# A minibinder against a PemK/MazF family toxin

## The starting design

The starting design was a 73-residue helical minibinder that lay with its N-terminal loop and first helix across the loops of a type II toxin-antitoxin system PemK/MazF family toxin from Chloroflexota. All structures and binding outcomes here came from computational prediction, and none was measured.

Target sequence: MVTRNPRLTRGDVWWAELDPPVGRRPVILVSRQSGYRQRDLMLVVPTTRTFRRGAGQIVLGAEEGLRETCFANSETIATLAQSRLLNRAGALSAEKIAALDEALRYALDLD

Starting binder sequence: QNYEEMDFIEAYLILKNMKQMILAGLRQKSPKAREEDLEEVERLIKEAEEAGKGGDEEAARKEAARFIRRLRQ

The two are predicted to dock like this:
């Protein structure tokens, strides 16, 4: 089956409109891949503008198609409807996805 | 670990997640402690949302960080 809409891929970075006070910002898609075709709600990690030492943050920037540096903390994982996505900025490298996965595992107390 | 260095949005998002954990009854020692934590997190979330409308985001951030630190001990 051919779709006219872009497919959502885990590890992609999208601009999204989150509810106030969070607002418009890049988010990292972190749902399991099969979920995007099954559910409207997805899991994302939003970005913030302030580096926090010791947080295990993932740094995003030009490699992800962003003009400014921002940071993702897995502890801020949130649900978001797919309709809230605006446009794709880019994707994390395999190395950054691996780092994000480790941070998520730690934040959620998984082995 | 450096909860004092959280930015306002980060702290707000963590509060929202903590509310869900409290509602699920995770990690509270008693129903009274759960009720008290739920009341405080809901107050802090409301205060952060009001601060985001042009209020004192730094004050809201500091209170959130203090609560988050306490709950993770």
């Amino acid at each position: 089956m051919v779709t006219r809409n872009p497919r959502l891929t885990r590890g992609d970075v999208w601009w999204a409109e989150l509810d106030p006070p969070v607002g418009r910002r890049p988010v990292i898609l972190v749902s399991r891949q099969s979920g995007y075709r099954q559910r409207d709600l997805m899991l994302v990690v939003p970005t913030t503008r302030t580096f926090r030492r010791g947080a295990g943050q993932i740094v995003l920037g030009a490699e992800e198609g962003l003009r400014e540096t921002c940071f993702a903390n897995s502890e801020t994982i949130a649900t978001l409807a797919q309709s809230r996505l605006l446009n794709r900025a880019g994707a994390l490298s395999a190395e950054k996805i691996a780092a994000l996965d480790e941070a998520l595992r730690y934040a959620l107390d998984l082995d | 670990q450096n909860y004092e260095e959280m930015d306002f949005i980060e702290a707000y998002l963590i509060l929202k997640n903590m509310k869900q954990m409290i509602l699920a009854g995770l990690r509270q020692k008693s129903p009274k402690a759960r009720e008290e934590d739920l009341e405080e997190v809901e107050r802090l979330i409301k205060e952060a949302e009001e601060a985001g409308k042009g209020g004192d985001e730094e004050a809201a951030r500091k209170e959130a960080a203090r609560f988050i630190r306490r709950l993770r001990q």

In the binder's N-terminal loop, N2 hydrogen-bonded to the backbone of target R53, E5 and M6 rested against target R52, and D7 met target T48 and T50. Along binder helix 1, F8, I9, Y12 and L13 covered a largely nonpolar patch around target P21 and V22, while E10 paired with target R52 and N73. Farther along, binder I14 lay against target E75, and binder N17 hydrogen-bonded to the backbone of target E75 and I77. From helix 3, binder R72 formed a salt bridge with target E75.

Every mutation below was in the binder. Each mutant was compared with its parent, the best design up to that point.

## Helix 1 and the N-terminal loop

L23A shortened a helix 1 leucine that had no persistent contact with the target. Computed binding went up, and this mutant became the parent. The alanine made no lasting contact either, so the interface did not explain the gain. Alanine favors helices, and an effect on the binder's own fold was one possibility.

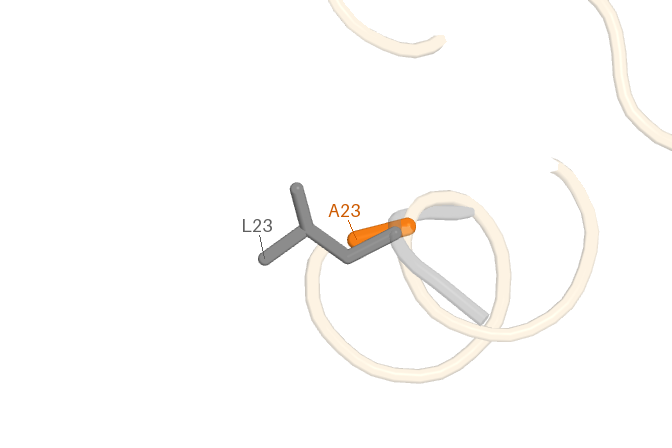
L23A, with no target residue near enough to draw; in the close-ups, the old side chain is gray, the new one orange and target residues blue. The close-ups each come from a single predicted structure, whose polar contacts are dashed; a bond that most other predictions lack is treated as absent in the text.

E10P replaced the glutamate that formed a salt bridge with target R52 and a hydrogen bond with target N73. Predicted affinity was far lower, and the parent was kept. The mutant could not be placed on the target with confidence. Proline could supply neither side-chain interaction and, lacking a backbone NH, may also have distorted helix 1.

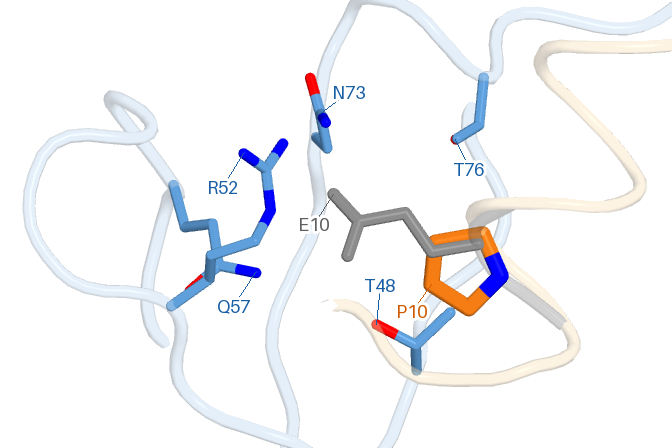
E10P laid onto the parent's pose, with target T48, R52, Q57, N73 and T76.

In Q1N/E5M, the original Q1 had only brushed target R52, G54, A55 and E75, whereas E5 had rested against target R52. Computed binding went down, so neither mutation was retained. N1 grazed only target G54, and M5 scarcely reached target R52. Removing a negative charge beside an arginine was a plausible cause, although the two mutations were not tested separately.

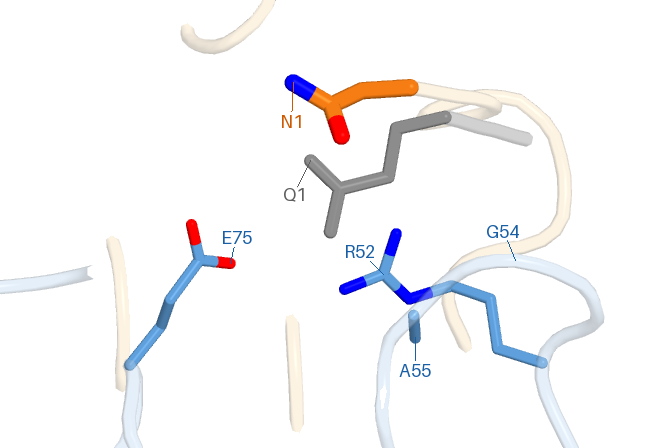
Q1N beside target R52, G54, A55 and E75.

D7Y/L13F put aromatic rings at two interface positions. In the parent, D7 hydrogen-bonded to both the side chain and backbone of target T50, and L13 sat against target V22, P46 and T76. The pair sent computed binding sharply down and was discarded. No reliable pose emerged. Tyrosine may have been unable to reproduce aspartate's short-range hydrogen bonds, phenylalanine may have crowded the leucine's site, or both.

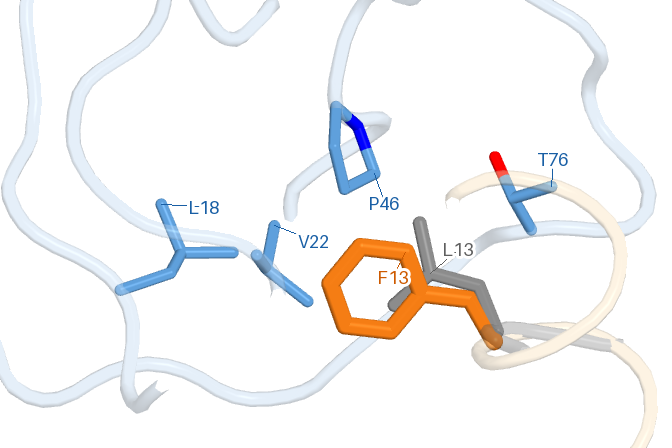
L13F superimposed on the parent's pose, with target L18, V22, P46 and T76.

F8Y added a hydroxyl to the ring that lay against target P21. Predicted affinity was lower, and phenylalanine stayed. The tyrosine still met P21, but binder D7 lost its hydrogen bond to the backbone of target T50. The extra polar group may have shifted the start of helix 1 enough to disturb its neighbor.

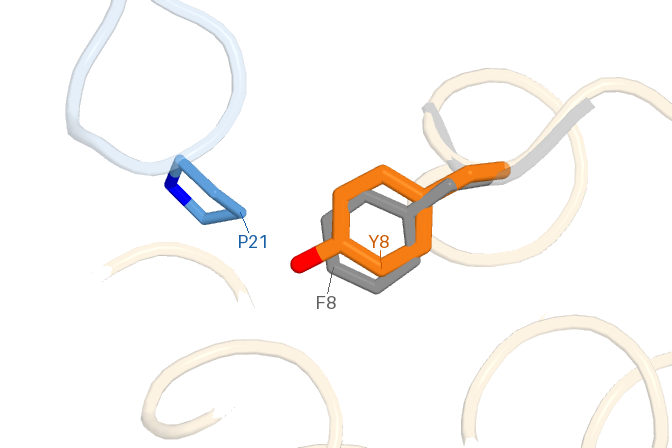
F8Y next to target P21.

I9L exchanged isoleucine for its isomer at a position that touched target P21, V22, R25 and T48. Computed binding went down steeply, and the parent stood. Leucine kept P21 and V22 but no longer packed against R25 or T48, and the bond from binder D7 to the target T50 backbone disappeared. Since the two side chains are alike in size and hydrophobicity, shape probably mattered: isoleucine branches right next to the backbone, leucine one carbon farther out.

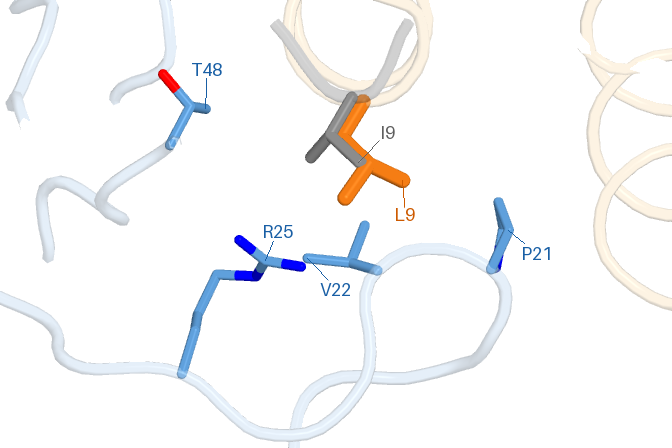
I9L among target P21, V22, R25 and T48.

## The rim at target E75 and P21

R72A removed the helix 3 arginine that formed a salt bridge with target E75. Predicted affinity was essentially unchanged, and the mutation was not carried forward. Alanine had no regular contact with the target. The bridge apparently contributed little, as is common for charge pairs at an interface edge, where water competes for both partners.

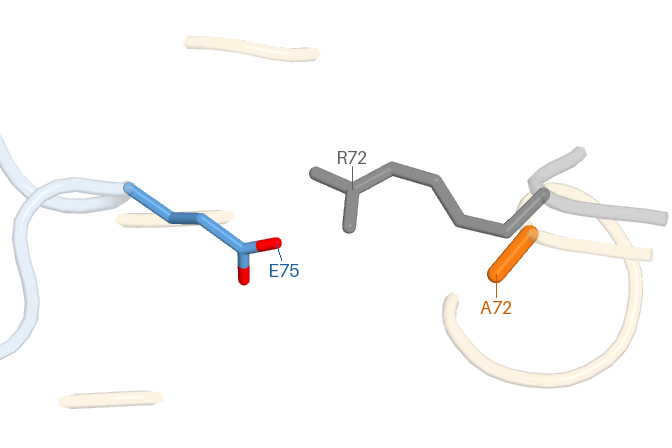
R72A opposite target E75.

Y3K/E49L altered two marginal contacts, Y3 in the N-terminal loop skimming target R52 and E49 in helix 2 skimming target P21. Computed binding went down, leaving the parent in place. K3 lightly touched target R53, L49 lightly touched target P20 and P21, and binder D7 again lost its bond to the target T50 backbone. A lysine near the target's arginines may have been repelled, but the effect of each mutation could not be separated.

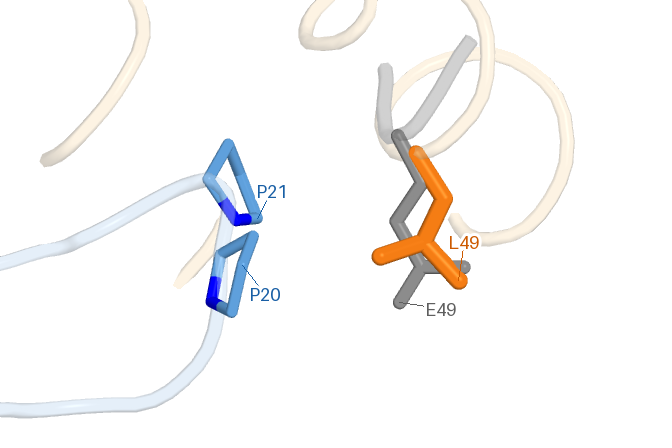
E49L near target P20 and P21.

Y12Q/G52N changed the tyrosine that covered target P21 and V22, together with a helix 2 glycine that just reached P21. Predicted affinity was much lower for this mutant, which was dropped. Its position on the target was uncertain. Glutamine lacked the broad ring that suits a proline and valine surface, and asparagine brought a polar group to the same patch. Either could have been responsible.

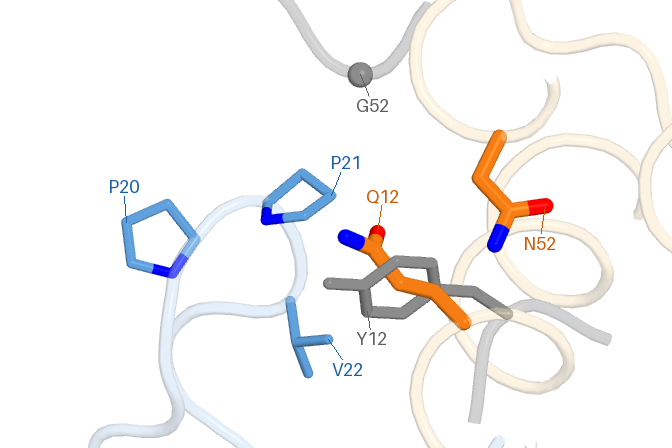
Y12Q and G52N around target P20, P21 and V22.

## The face toward target R52 and V22

E10D kept the negative charge but shortened the side chain that had bonded to target R52 and N73. Computed binding went far down, and glutamate was retained. Aspartate made neither bond and lay against target T76 instead. Binder M6 also came away from target R52, and binder D7 from the target T50 backbone. Together with E10P, this suggested that the site needed both a carboxylate and the length to deliver it.

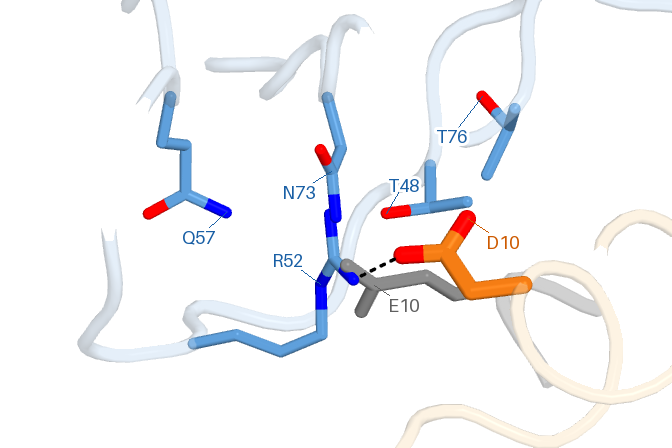
E10D with target T48, R52, Q57, N73 and T76.

I9Q placed an amide where isoleucine had fitted among target P21, V22, R25 and T48. Predicted affinity came out far lower, so the parent remained. Glutamine packed only against V22 and R25. Elsewhere, binder Y3 settled on target R52, binder I14 settled on target T76, and binder D7 traded its bond to the target T50 backbone for one to target T48. These additions apparently could not make up for losing isoleucine's compact nonpolar fit.

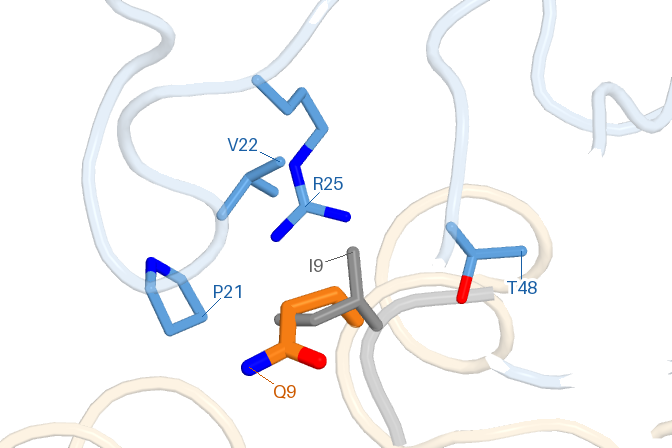
I9Q facing target P21, V22, R25 and T48.

Q1W/N2Q enlarged the first two residues. In the parent, Q1 made glancing contact with target R52, G54, A55 and E75, and N2 with target R52 and R53. Computed binding went down and the pair was set aside. W1 lay against R52, while Q2 held no consistent contact. Binder E10 picked up target T76, but binder M6 left R52 and binder D7 lost its bond to the target T50 backbone. The tryptophan may simply have displaced an existing contact with the arginine.

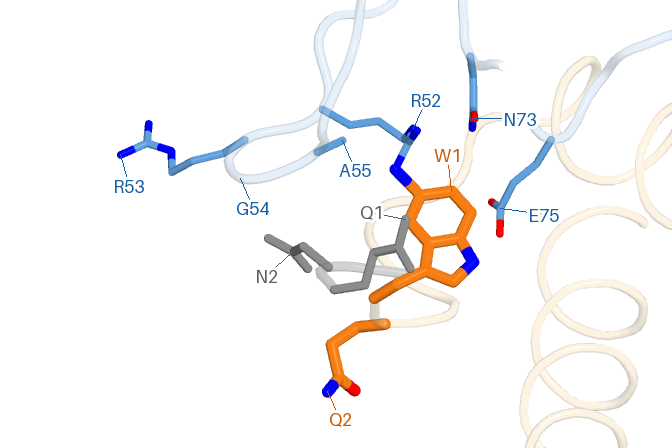
Q1W and N2Q alongside target R52, R53, G54, A55, N73 and E75.

I9M/I14S replaced two helix 1 isoleucines. I9 had been seated on target P21, V22, R25 and T48, while I14 only grazed target N73, E75 and T76. The result was a far lower predicted affinity, and neither mutation was kept. The prediction gave no trustworthy pose. Unbranched methionine may have fitted poorly, in line with the earlier mutations at position 9, though serine's small size and weak helix preference could also have contributed.

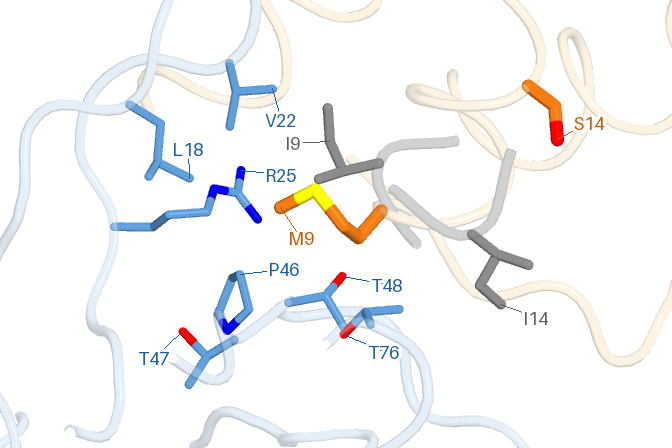
I9M and I14S with target L18, V22, R25, P46, T47, T48 and T76.

Q1A/L13F trimmed the glutamine that brushed target R52, G54, A55 and E75, and enlarged the leucine that rested on target V22, P46 and T76. Computed binding went down by a wide margin, and the parent was unchanged. A1 had no stable contact. F13 kept the leucine's partners and added target L18 and A78, and binder E10 gained target T76. However, binder I9 lost target P21 and binder D7 lost its bond to the target T50 backbone. The ring may have pushed helix 1 out of position. Both mutants carrying L13F fared similarly, although neither tested it alone.

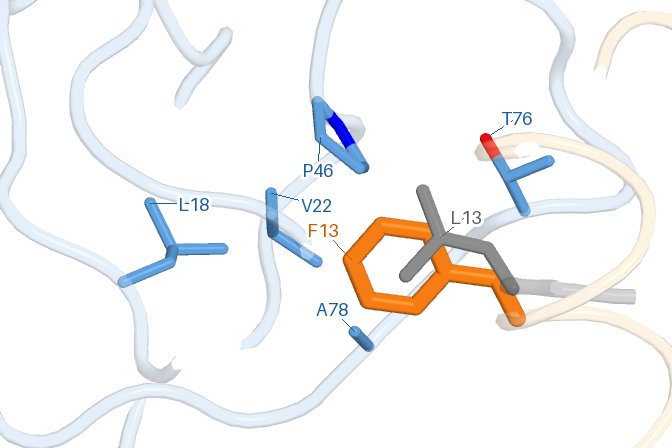
L13F against target L18, V22, P46, T76 and A78.

## Helix 2 and the neighboring helix 1 contacts

M18T/E35R/G52A combined mutations at M18 in helix 1 and E35 in helix 2, neither in regular contact with the target, with one at the glycine that just reached target P21. Predicted affinity was higher, and all three passed into the new parent. T18 and R35 remained without lasting contacts, while A52 now packed against P21. Its methyl group may have filled a small gap and steadied helix 2, but the gain could be assigned only to the combination.

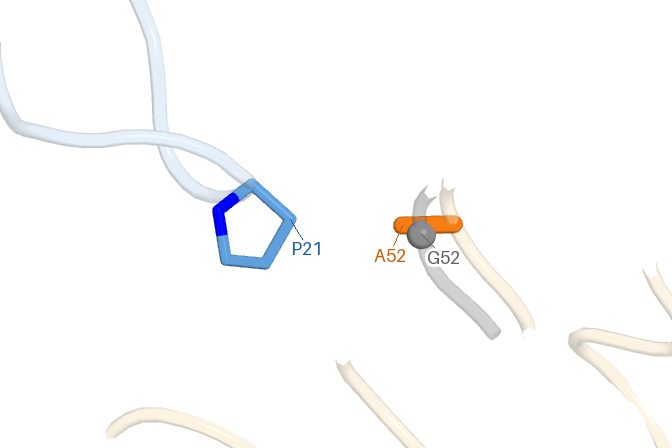
G52A beside target P21.

Q1I/I9E was made in this new parent, where Q1 lightly touched target R52, G54 and A55, and I9 lay against target V22, R25 and T48. Computed binding went down heavily, and the mutant was not pursued. I1 rested on target E75, while E9 only skimmed target P21, V22 and R25. Binder Y3 and I14 gained contacts with target E75, and binder D7 bonded to target T48. Meanwhile, D7 lost its bonds to the backbone of target R49 and T50, and binder N2 lost its bond to the backbone of target R53. The N-terminal loop appeared to have shifted.

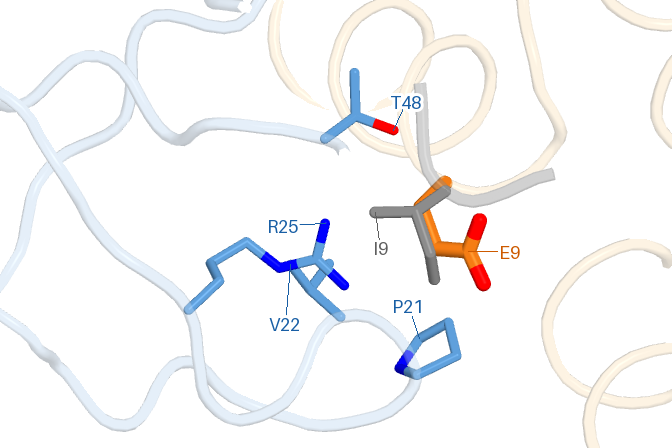
Q1I/I9E at position 9, with target P21, V22, R25 and T48.

I9E was then made alone, replacing the same isoleucine against target V22, R25 and T48. Predicted affinity was far lower, and the parent kept I9. Glutamate packed against V22 and R25 but formed no salt bridge with the arginine. Binder I14 gained target E75 and T76, and binder D7 lost its bond to the target R49 backbone. I9E was thus sufficient for a large predicted loss without Q1I, probably because it placed an unpaired charge where a branched hydrocarbon had fitted.

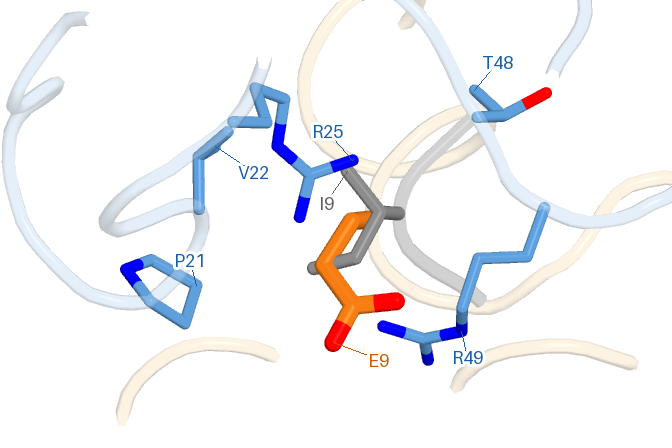
I9E near target P21, V22, R25, T48 and R49.

I14V/D37F shortened the isoleucine that grazed target R52, N73, E75 and T76, and replaced a helix 2 aspartate with no steady target partner. Computed binding went up, and both mutations were carried forward. V14 packed against target E75, whereas F37 made no persistent contact. Binder N2 gained a hydrogen bond to target R52, and binder Y3 both packed against and hydrogen-bonded to target E75. Binder I9 gave up target R25, and binder N17 its bond to the target I77 backbone. The smaller valine may have let the binder settle closer to E75, though an indirect effect of F37 could not be excluded.

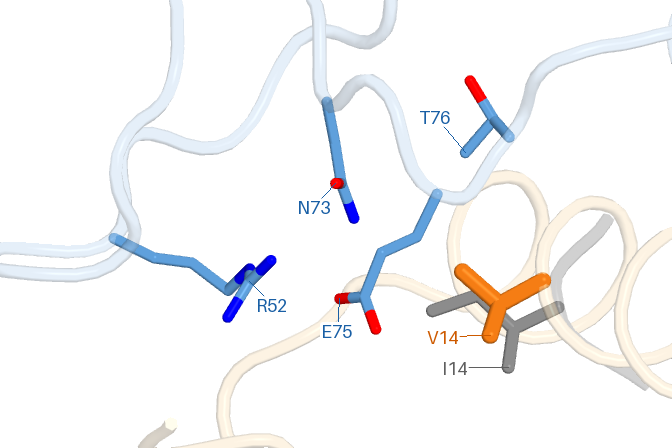
I14V with target R52, N73, E75 and T76.

## The whole interface

The I14V/D37F mutant was the best design overall. It differed from the start by I14V/M18T/L23A/E35R/D37F/G52A, with a far higher predicted affinity and a confidently modelled interface. That interface also included binder M21 against target L108 and a salt bridge between binder R27 and target D109, neither probed by mutation.

Final binder sequence: QNYEEMDFIEAYLVLKNTKQMIAAGLRQKSPKARREFLEEVERLIKEAEEAAKGGDEEAARKEAARFIRRLRQ

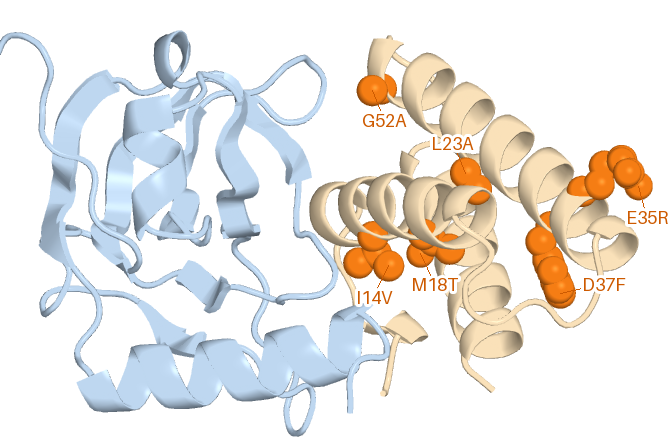
The final complex, with the target in pale blue, the binder in pale orange and the side chains that differ from the start as orange spheres.

Against this target, the predictions favored a close-fitting nonpolar face on helix 1 over target P21, V22, P46 and T76. Binder position 9 did best as isoleucine, with even leucine predicted to bind much more weakly, and position 8 did better as phenylalanine than as tyrosine. Tyrosine at 12 and leucine at 13 were also favored, on the weaker evidence of paired mutations.

Beside that face, the predictions favored a full-length glutamate at binder position 10, reaching target R52 and N73. They also supported keeping binder D7 bonded to target T50, since its bond to the backbone there vanished in many mutants with lower predicted affinity. Small nonpolar residues, valine at binder position 14 and alanine at 52, appeared in favored combinations, while the salt bridge from binder R72 seemed dispensable.

The predictions argued against polar or charged side chains at position 9, proline or aspartate at 10, and probably a ring at 13. Extra contacts alone did not ensure higher computed binding, and the favored designs left the central residues intact while changing those around them.